# Mutating a minibinder against a 2Fe-2S ferredoxin-type protein

The target is a 2Fe-2S ferredoxin-type domain-containing protein from Alphaproteobacteria.

Target sequence: MSLTLDIVDNSLSPPDPEAPYLRVEDRNGVVHELAAVEGWRLMEILRDYGIGMDNTCGGALACAECHVVLDAESAARVPPPHEEELEKLDELPMLYDNSRLSCQIIWSDEMSGLTLKLPQET

Starting binder sequence: HYTIRVRHRVTPDGYIEVRASVTRDGRTREGPRMRIDLARVEPSREVPLRIRLDGRRYLLVVDRIERRDGPIRLRAWAELLPPQ

Folding the sequences together gives this model.
């Protein structure tokens, strides 16, 4: 065992209001505010933070693990899905308003505050 | 040798914000800021958080202890998960 856990109560500083962030609600209802890298796919950001990566789908970019649901304001802030993405979305077992494949959205710092949630597993 | 440091604050609007950092070989990496609605956490209920830091996965389990006359105290434990 080489892991030490140290809890420092009431010590977290408030967030920097000018830092760009991606907001993600995971399947447990926990909201994450993630730092993102300009030009990365949203899927890559989520994978780097380990959010929604419990499945072993083999890393396919258009698989169910890429499925995210944007809130209405966020959906208006990203480019609309291309026809190929729409075809892949139609293959999902559950499709929501504003469902997207996170592998198809490229992060830009102008998207700061973009809000999405992970759909529940079936 | 890993040290996970968990920092939190209670917000005026009823959330607890939590952030973990990992220190290894003198280098510290910061994880994401997480927000948990205090109304959704019961004293005996754990909130499992899967966190990827420094190329490794950790399970951090956060529990809230509400004291009748004192400040809310965060309890947690952590475990290094095998690679996926």

All structures and outcomes here are computed rather than measured, with each effect judged by comparing predicted interfaces.

## The binder's first strand

In the starting design, binder Tyr2 forms backbone hydrogen bonds with target Ser2 and Thr4 and rests against Leu3. Does Tyr2Glu sacrifice binding strength?

No, predicted strength improves greatly, and this variant becomes the incumbent, the design that subsequent trials build on. Glu2 keeps the backbone bonds but leaves Leu3. Elsewhere, binder Arg29 gains a salt bridge to target Asp48, and binder Leu49 loses target Val30. The benefit may be indirect, since the glutamate itself adds no contact.

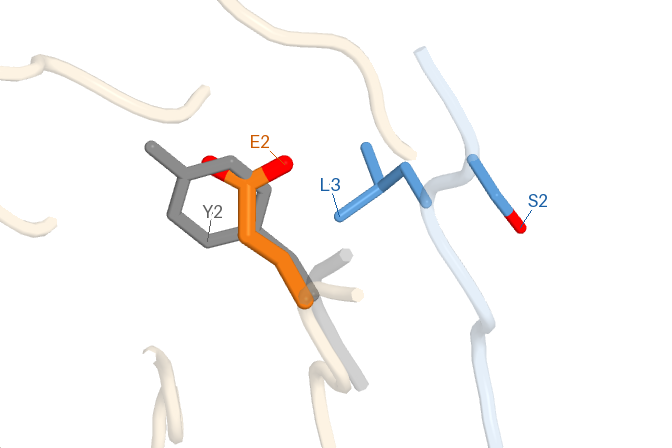
Tyr2Glu beside target Ser2 and Leu3, with the old side chain gray, the new one orange and target residues blue. These views use one predicted model apiece and draw its polar contacts as dashes; the text counts only contacts that most of the models share.

Binder Arg19, on the second strand, lies against target Leu12. Is the Arg19Gln variant a stronger binder?

No, it is predicted to bind about as well, so the incumbent stays. Gln19 still reaches Leu12, which suggests that this contact needs only the side chain's hydrocarbon portion and can do without its charge.

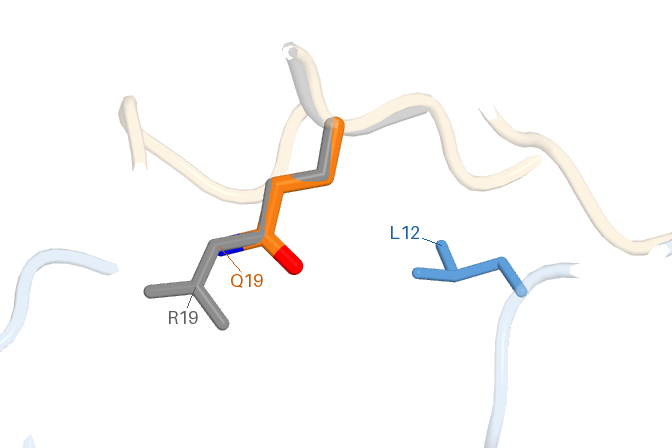
Arg19Gln next to target Leu12.

Binder His8 touches and hydrogen-bonds to target Asp9 and Asn10, while its backbone pairs with Asn10, Ser11 and Leu12. How does His8Ala change binding to the target?

It severely erodes predicted binding, leaving no reliable placement for the binder. Alanine could still offer backbone bonds, so the likely loss is the imidazole ring, whose hydrogen-bonding nitrogens suit this polar target loop.

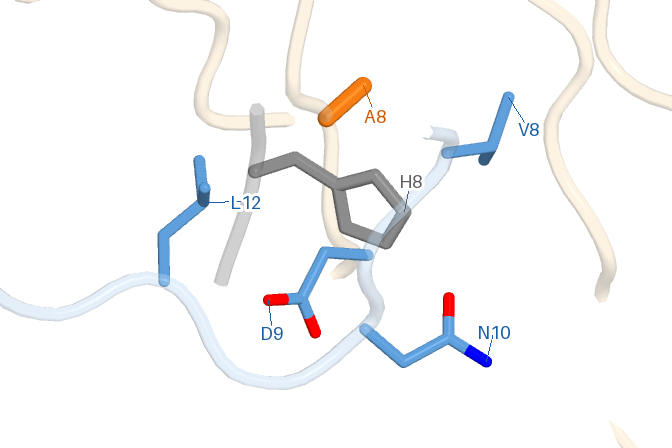
His8Ala with target Val8, Asp9, Asn10 and Leu12.

Binder Arg7 lies along target Ser11 and Leu12. Does Arg7Trp sacrifice binding strength?

Yes, a great deal of predicted strength is sacrificed, and the complex becomes too uncertain to assign contacts. A flexible arginine can probably follow the target loop in a way that a broad, rigid indole cannot.

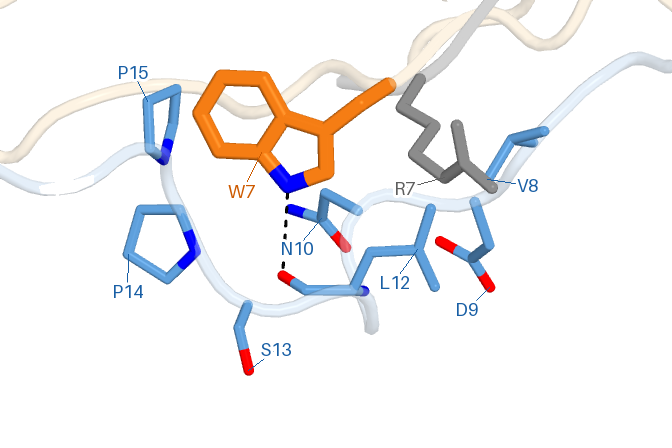
Arg7Trp near target Val8, Asp9, Asn10 and Leu12 through Pro15.

Binder Glu2 pairs through its backbone with target Ser2 and Thr4. Binder Val6 does likewise with target Asp6 and Val8, and also contacts Ile7. Is the Glu2Asp + Val6Asn variant a stronger binder?

No, it is predicted to be far weaker, with no dependable binding geometry. Aspartate and asparagine are both poor strand formers, and asparagine would put a polar group beside Ile7. Either mutation could disturb the pairing, and this trial does not separate them.

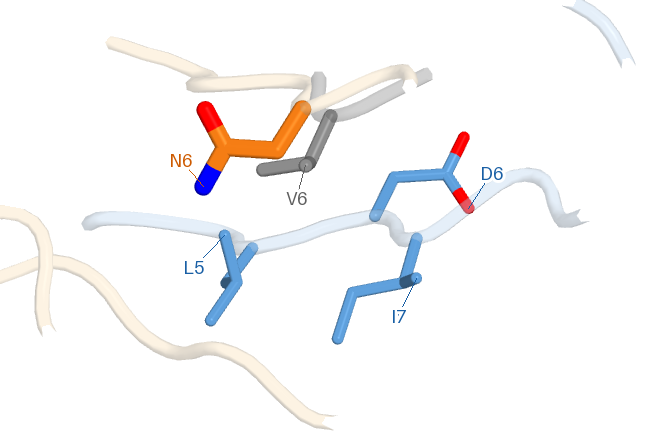
Val6Asn laid onto the earlier design's pose, with target Leu5, Asp6 and Ile7.

## The seventh strand and its neighbours

On the binder's seventh strand, Arg73 contacts target Asp9, and Ala76 only grazes target Leu5 and Ile7. What does Arg73Asp + Ala76Ser do to binding?

It erodes predicted binding sharply, and no trustworthy complex emerges. Asp73 might be repelled by target Asp9, while Ser76 would bring a hydroxyl near hydrophobic side chains. Either or both could be responsible.

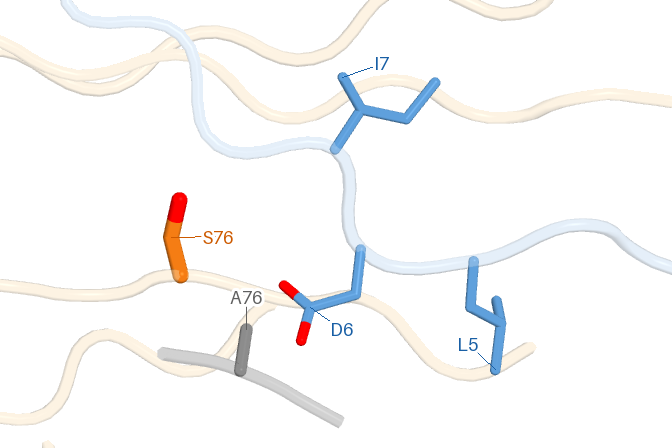
Ala76Ser near target Leu5, Asp6 and Ile7.

Binder Arg75, on the same strand, makes only glancing contact with target Ile7. Does Arg75Trp sacrifice binding strength?

Yes, predicted strength falls, and the incumbent is kept. Trp75 remains at the fringe of Ile7. Binder His1 gains a hydrogen bond to target Ser2, but binder Arg73 loses its contact with target Asp9. The larger ring apparently adds no useful packing and may unsettle its neighbour.

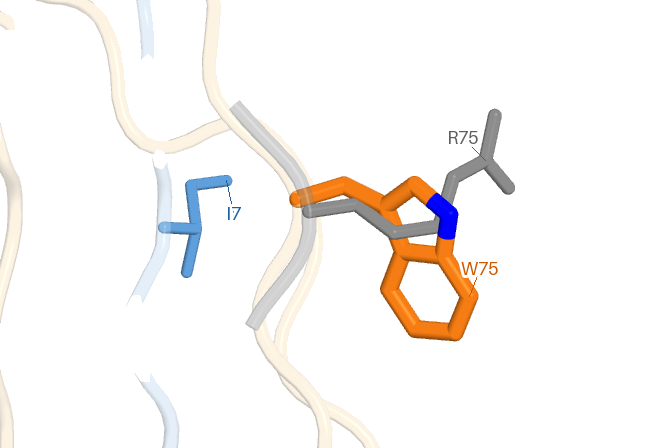
Arg75Trp beside target Ile7.

Binder Ile4, on the first strand, contacts target Leu3 and Leu5 and shares backbone bonds with Thr4 and Asp6. Binder Ile72, in a loop, brushes target Asp9 and Asn10. Is the Ile4Leu + Ile72Val variant a stronger binder?

Yes, it is predicted to be stronger and becomes the incumbent. Leu4 keeps the backbone bonds and Leu5 but releases Leu3, while Val72 forms a backbone hydrogen bond to Asn10. Binder His1 bonds to target Ser2, and binder Arg35 settles against target Val31. On the other hand, binder Arg29 loses its salt bridge, and binder Glu17 approaches the like-charged target Glu33. These conservative mutations may let the binder seat better, though neither can be credited alone.

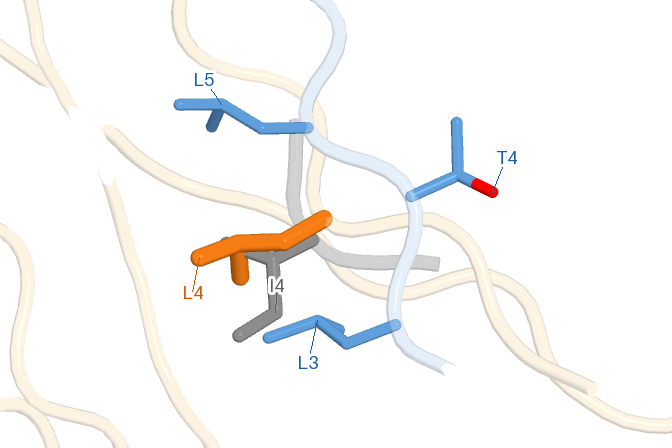
Ile4Leu with target Leu3, Thr4 and Leu5.

## The ends of the first strand

Binder Arg9 rests against target Leu12 and Pro14. How does Arg9Tyr change binding?

It erodes predicted binding badly, and the binder's position becomes uncertain. Although both partners are nonpolar, an aromatic ring seems unable to replace arginine's reach, flexibility or charge.

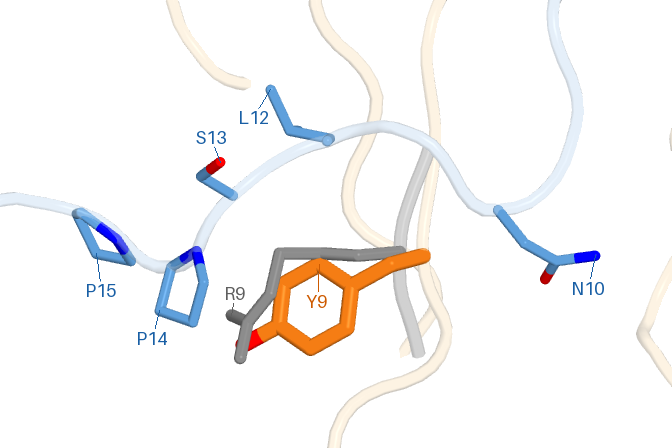
Arg9Tyr near target Asn10 and Leu12 through Pro15.

In the incumbent, binder Glu2 touches target Leu3 as well as pairing with Ser2 and Thr4, and binder Arg9 meets target Leu12 and Pro14. Does Glu2Gln + Arg9His sacrifice binding strength?

Yes, the predicted loss is large, with no credible arrangement of the complex. Given the tyrosine result, removing Arg9 is a plausible cause, but Gln2 may also contribute.

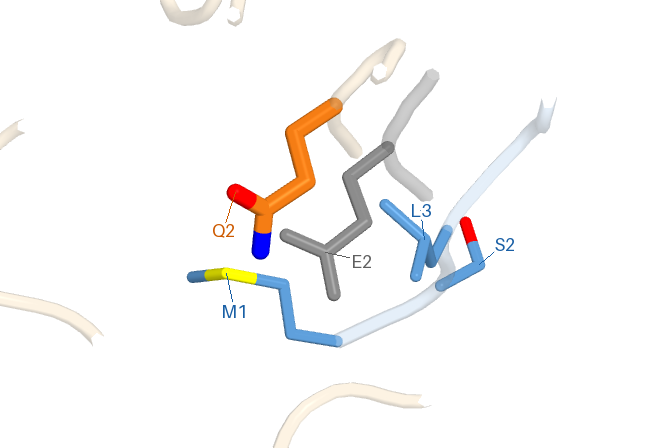
Glu2Gln beside target Met1, Ser2 and Leu3.

## Behind the contact surface

Neither binder Ser44, in a loop, nor binder Val62, on the sixth strand, touches the target consistently. Is the Ser44Gly + Val62Leu variant a stronger binder?

Yes, it is modelled as stronger, and both mutations enter the incumbent. Neither new residue makes a lasting target contact, but binder Ile36 now meets target Val30, and binder Arg40 hydrogen-bonds to the backbone of target Asn28. Binder Glu17 no longer sits close to target Glu33, while binder Leu4 and Arg35 lose their packing against target Leu5 and Val31, respectively. Glycine's backbone freedom or leucine's extra bulk may adjust how the binder presents its surface.

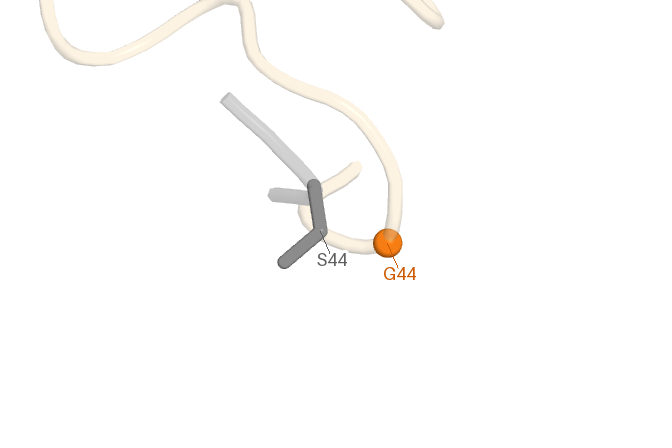
Ser44Gly, with no target residue near enough to draw.

## Along the target's N-terminal strand and loop

Binder Arg7 still lies along target Ser11 and Leu12. How does Arg7Trp change binding in the updated incumbent?

It again erodes predicted binding severely, without a reliable structure to inspect. The same result in two backgrounds suggests that tryptophan is a poor match for the site itself.

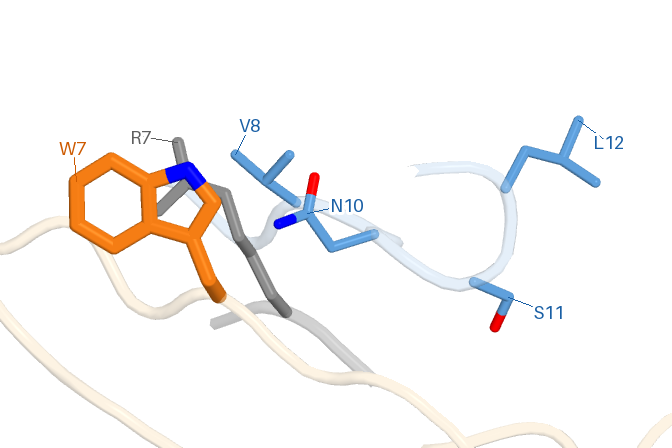
Arg7Trp with target Val8, Asn10, Ser11 and Leu12.

Binder Glu2 pairs with target Ser2 and Thr4, and binder His8 engages target Asp9 through Leu12. Does Glu2Tyr + His8Ala sacrifice binding strength?

Yes, predicted strength drops steeply, and the binder has no well-defined position. Each mutation is suspect, since one reverses the favorable Tyr2Glu and the other has already proved costly alone in the predictions.

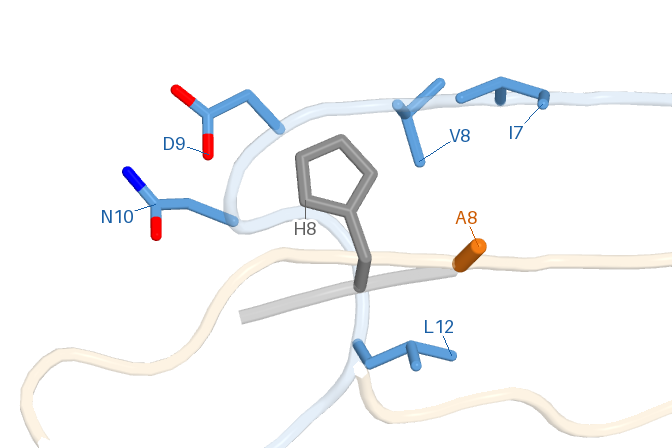
His8Ala near target Ile7 through Asn10, and Leu12.

Binder Glu2 and His8 begin this trial with those same contacts on the target's strand and loop. Is the Glu2Gln + His8Leu variant a stronger binder?

No, it is expected to be much weaker, and its contacts cannot be assigned. Leucine offers more bulk than alanine but likewise lacks side-chain hydrogen bonds, which fits a need for histidine's polar ring. Gln2 is never tested alone, so its share is unknown.

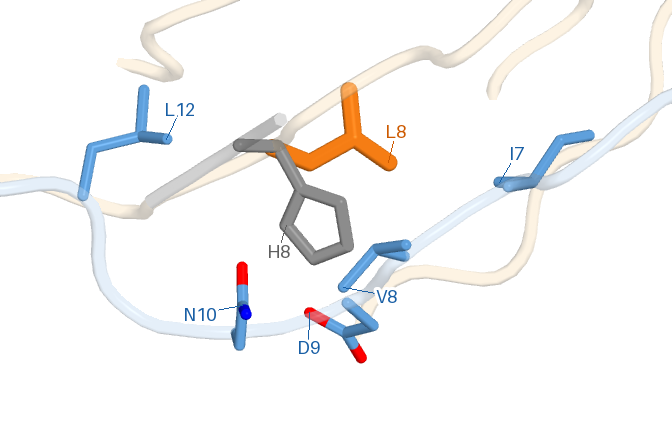
His8Leu beside target Ile7 through Asn10, and Leu12.

Binder Tyr58, on the sixth strand, leans against target Leu3. What does Tyr58Phe do to binding?

It leaves predicted binding essentially as is, and the incumbent keeps tyrosine. Phe58 still meets Leu3, so the hydroxyl appears dispensable. Binder Glu2 and Leu4 regain packing with target Leu3 and Leu5, respectively, without evident benefit.

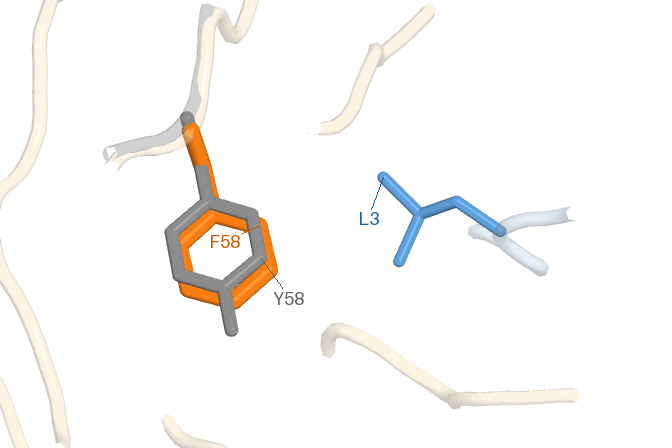
Tyr58Phe next to target Leu3.

Binder Arg9 spans target Leu12 and Pro14. Does Arg9Leu sacrifice binding strength?

Yes, much of the predicted strength is lost. Leu9 keeps Leu12 but no longer reaches Pro14, while binder Glu2 picks up target Met1. Together with the tyrosine and histidine variants, this suggests that the site prefers a long, flexible, positively charged side chain, though which property matters most is unresolved.

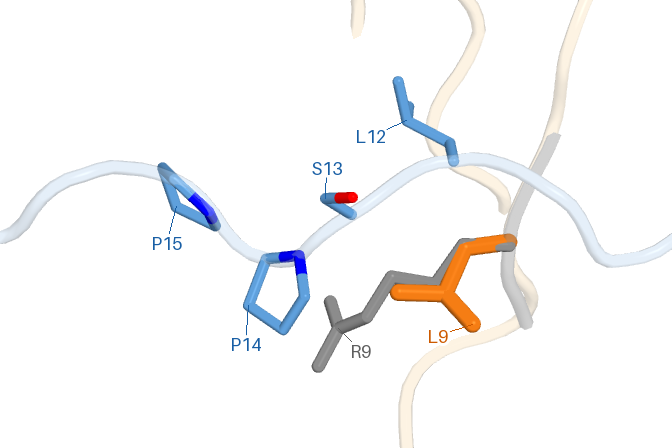
Arg9Leu with target Leu12, Ser13, Pro14 and Pro15.

Binder His8 bonds to the target loop from Asp9 to Leu12, while binder Glu79, on the seventh strand, just skims target Leu3. Is the His8Ala + Glu79Arg variant a stronger binder?

No, it is computed to be far weaker, with no convincing bound arrangement. Losing histidine could explain the whole effect. Arg79 does not compensate, and little else can be said about it.

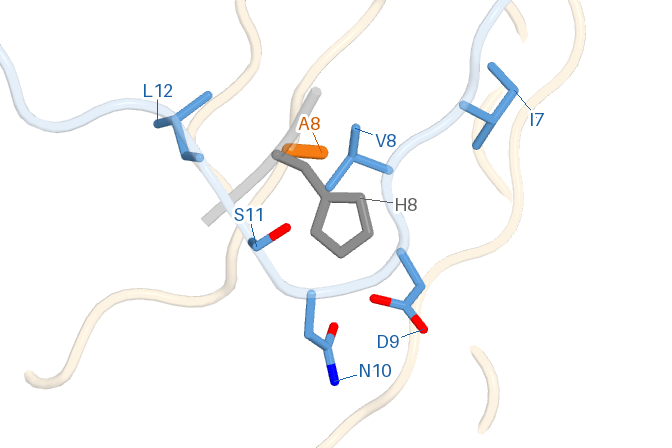
His8Ala alongside target Ile7 through Leu12.

## The patch at target Leu34 and Tyr49

Binder Pro32, in the loop before the fourth strand, nestles against target Leu34 and Tyr49. How does Pro32Ile change binding?

It erodes predicted binding heavily, leaving the complex unresolved and the incumbent in place. Isoleucine is also hydrophobic, so proline's compact ring or its restraint on the backbone probably matters here.

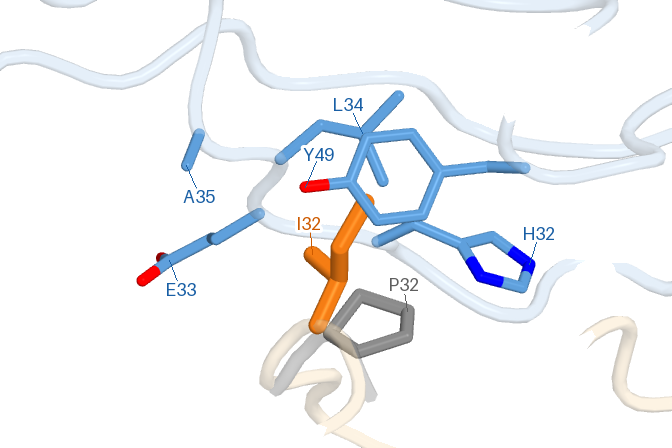
Pro32Ile laid onto the earlier design's pose, with target His32 through Ala35, and Tyr49.

## The whole interface

The best design overall carries Tyr2Glu + Ile4Leu + Ser44Gly + Val62Leu + Ile72Val. Its interface is modelled with confidence, and it is predicted to bind far better than the starting design.

Final binder sequence: HETLRVRHRVTPDGYIEVRASVTRDGRTREGPRMRIDLARVEPGREVPLRIRLDGRRYLLVLDRIERRDGPVRLRAWAELLPPQ

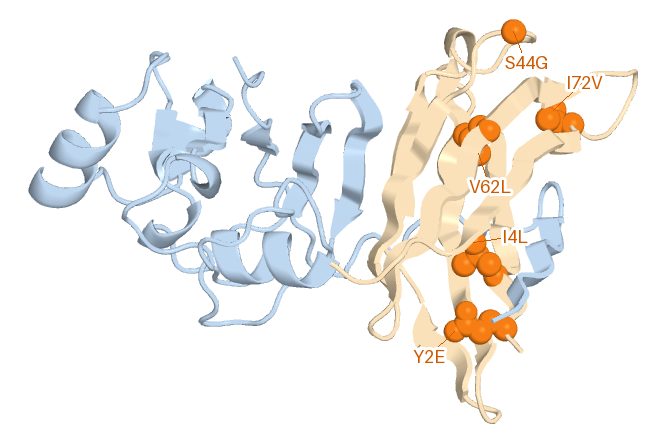
The final complex, with the target pale blue, the binder pale orange and side chains that differ from the start as orange spheres.

The predictions favor a binder whose first strand pairs, through the backbones of positions 2, 4, 6 and 8, with the target's stretch from Ser2 to Leu12. Glutamate is preferred to tyrosine at position 2. The best design has leucine at 4 and valine at 6, with binder Arg5 forming a salt bridge to target Asp6.

At the target loop from Asp9 to Pro14, they favor a hydrogen-bonding histidine at binder position 8, flanked by long, flexible arginines at 7 and 9. At a second patch, they favor proline at binder position 32 against target Leu34 and Tyr49, beside the backbone pairing of binder Arg33 and Arg35 with target Glu33 and Val31.

Binder position 19 tolerates glutamine, and 58 tolerates phenylalanine. Ile4Leu + Ile72Val and Ser44Gly + Val62Leu are each supported only as a pair. The predictions argue against tryptophan at 7 or 75, alanine at 8, tyrosine or leucine at 9, and isoleucine at 32. Less certainly, because the mutations come in pairs, they also discourage poor strand formers at 2 and 6, an acidic residue at 73 near target Asp9, and a polar residue at 76.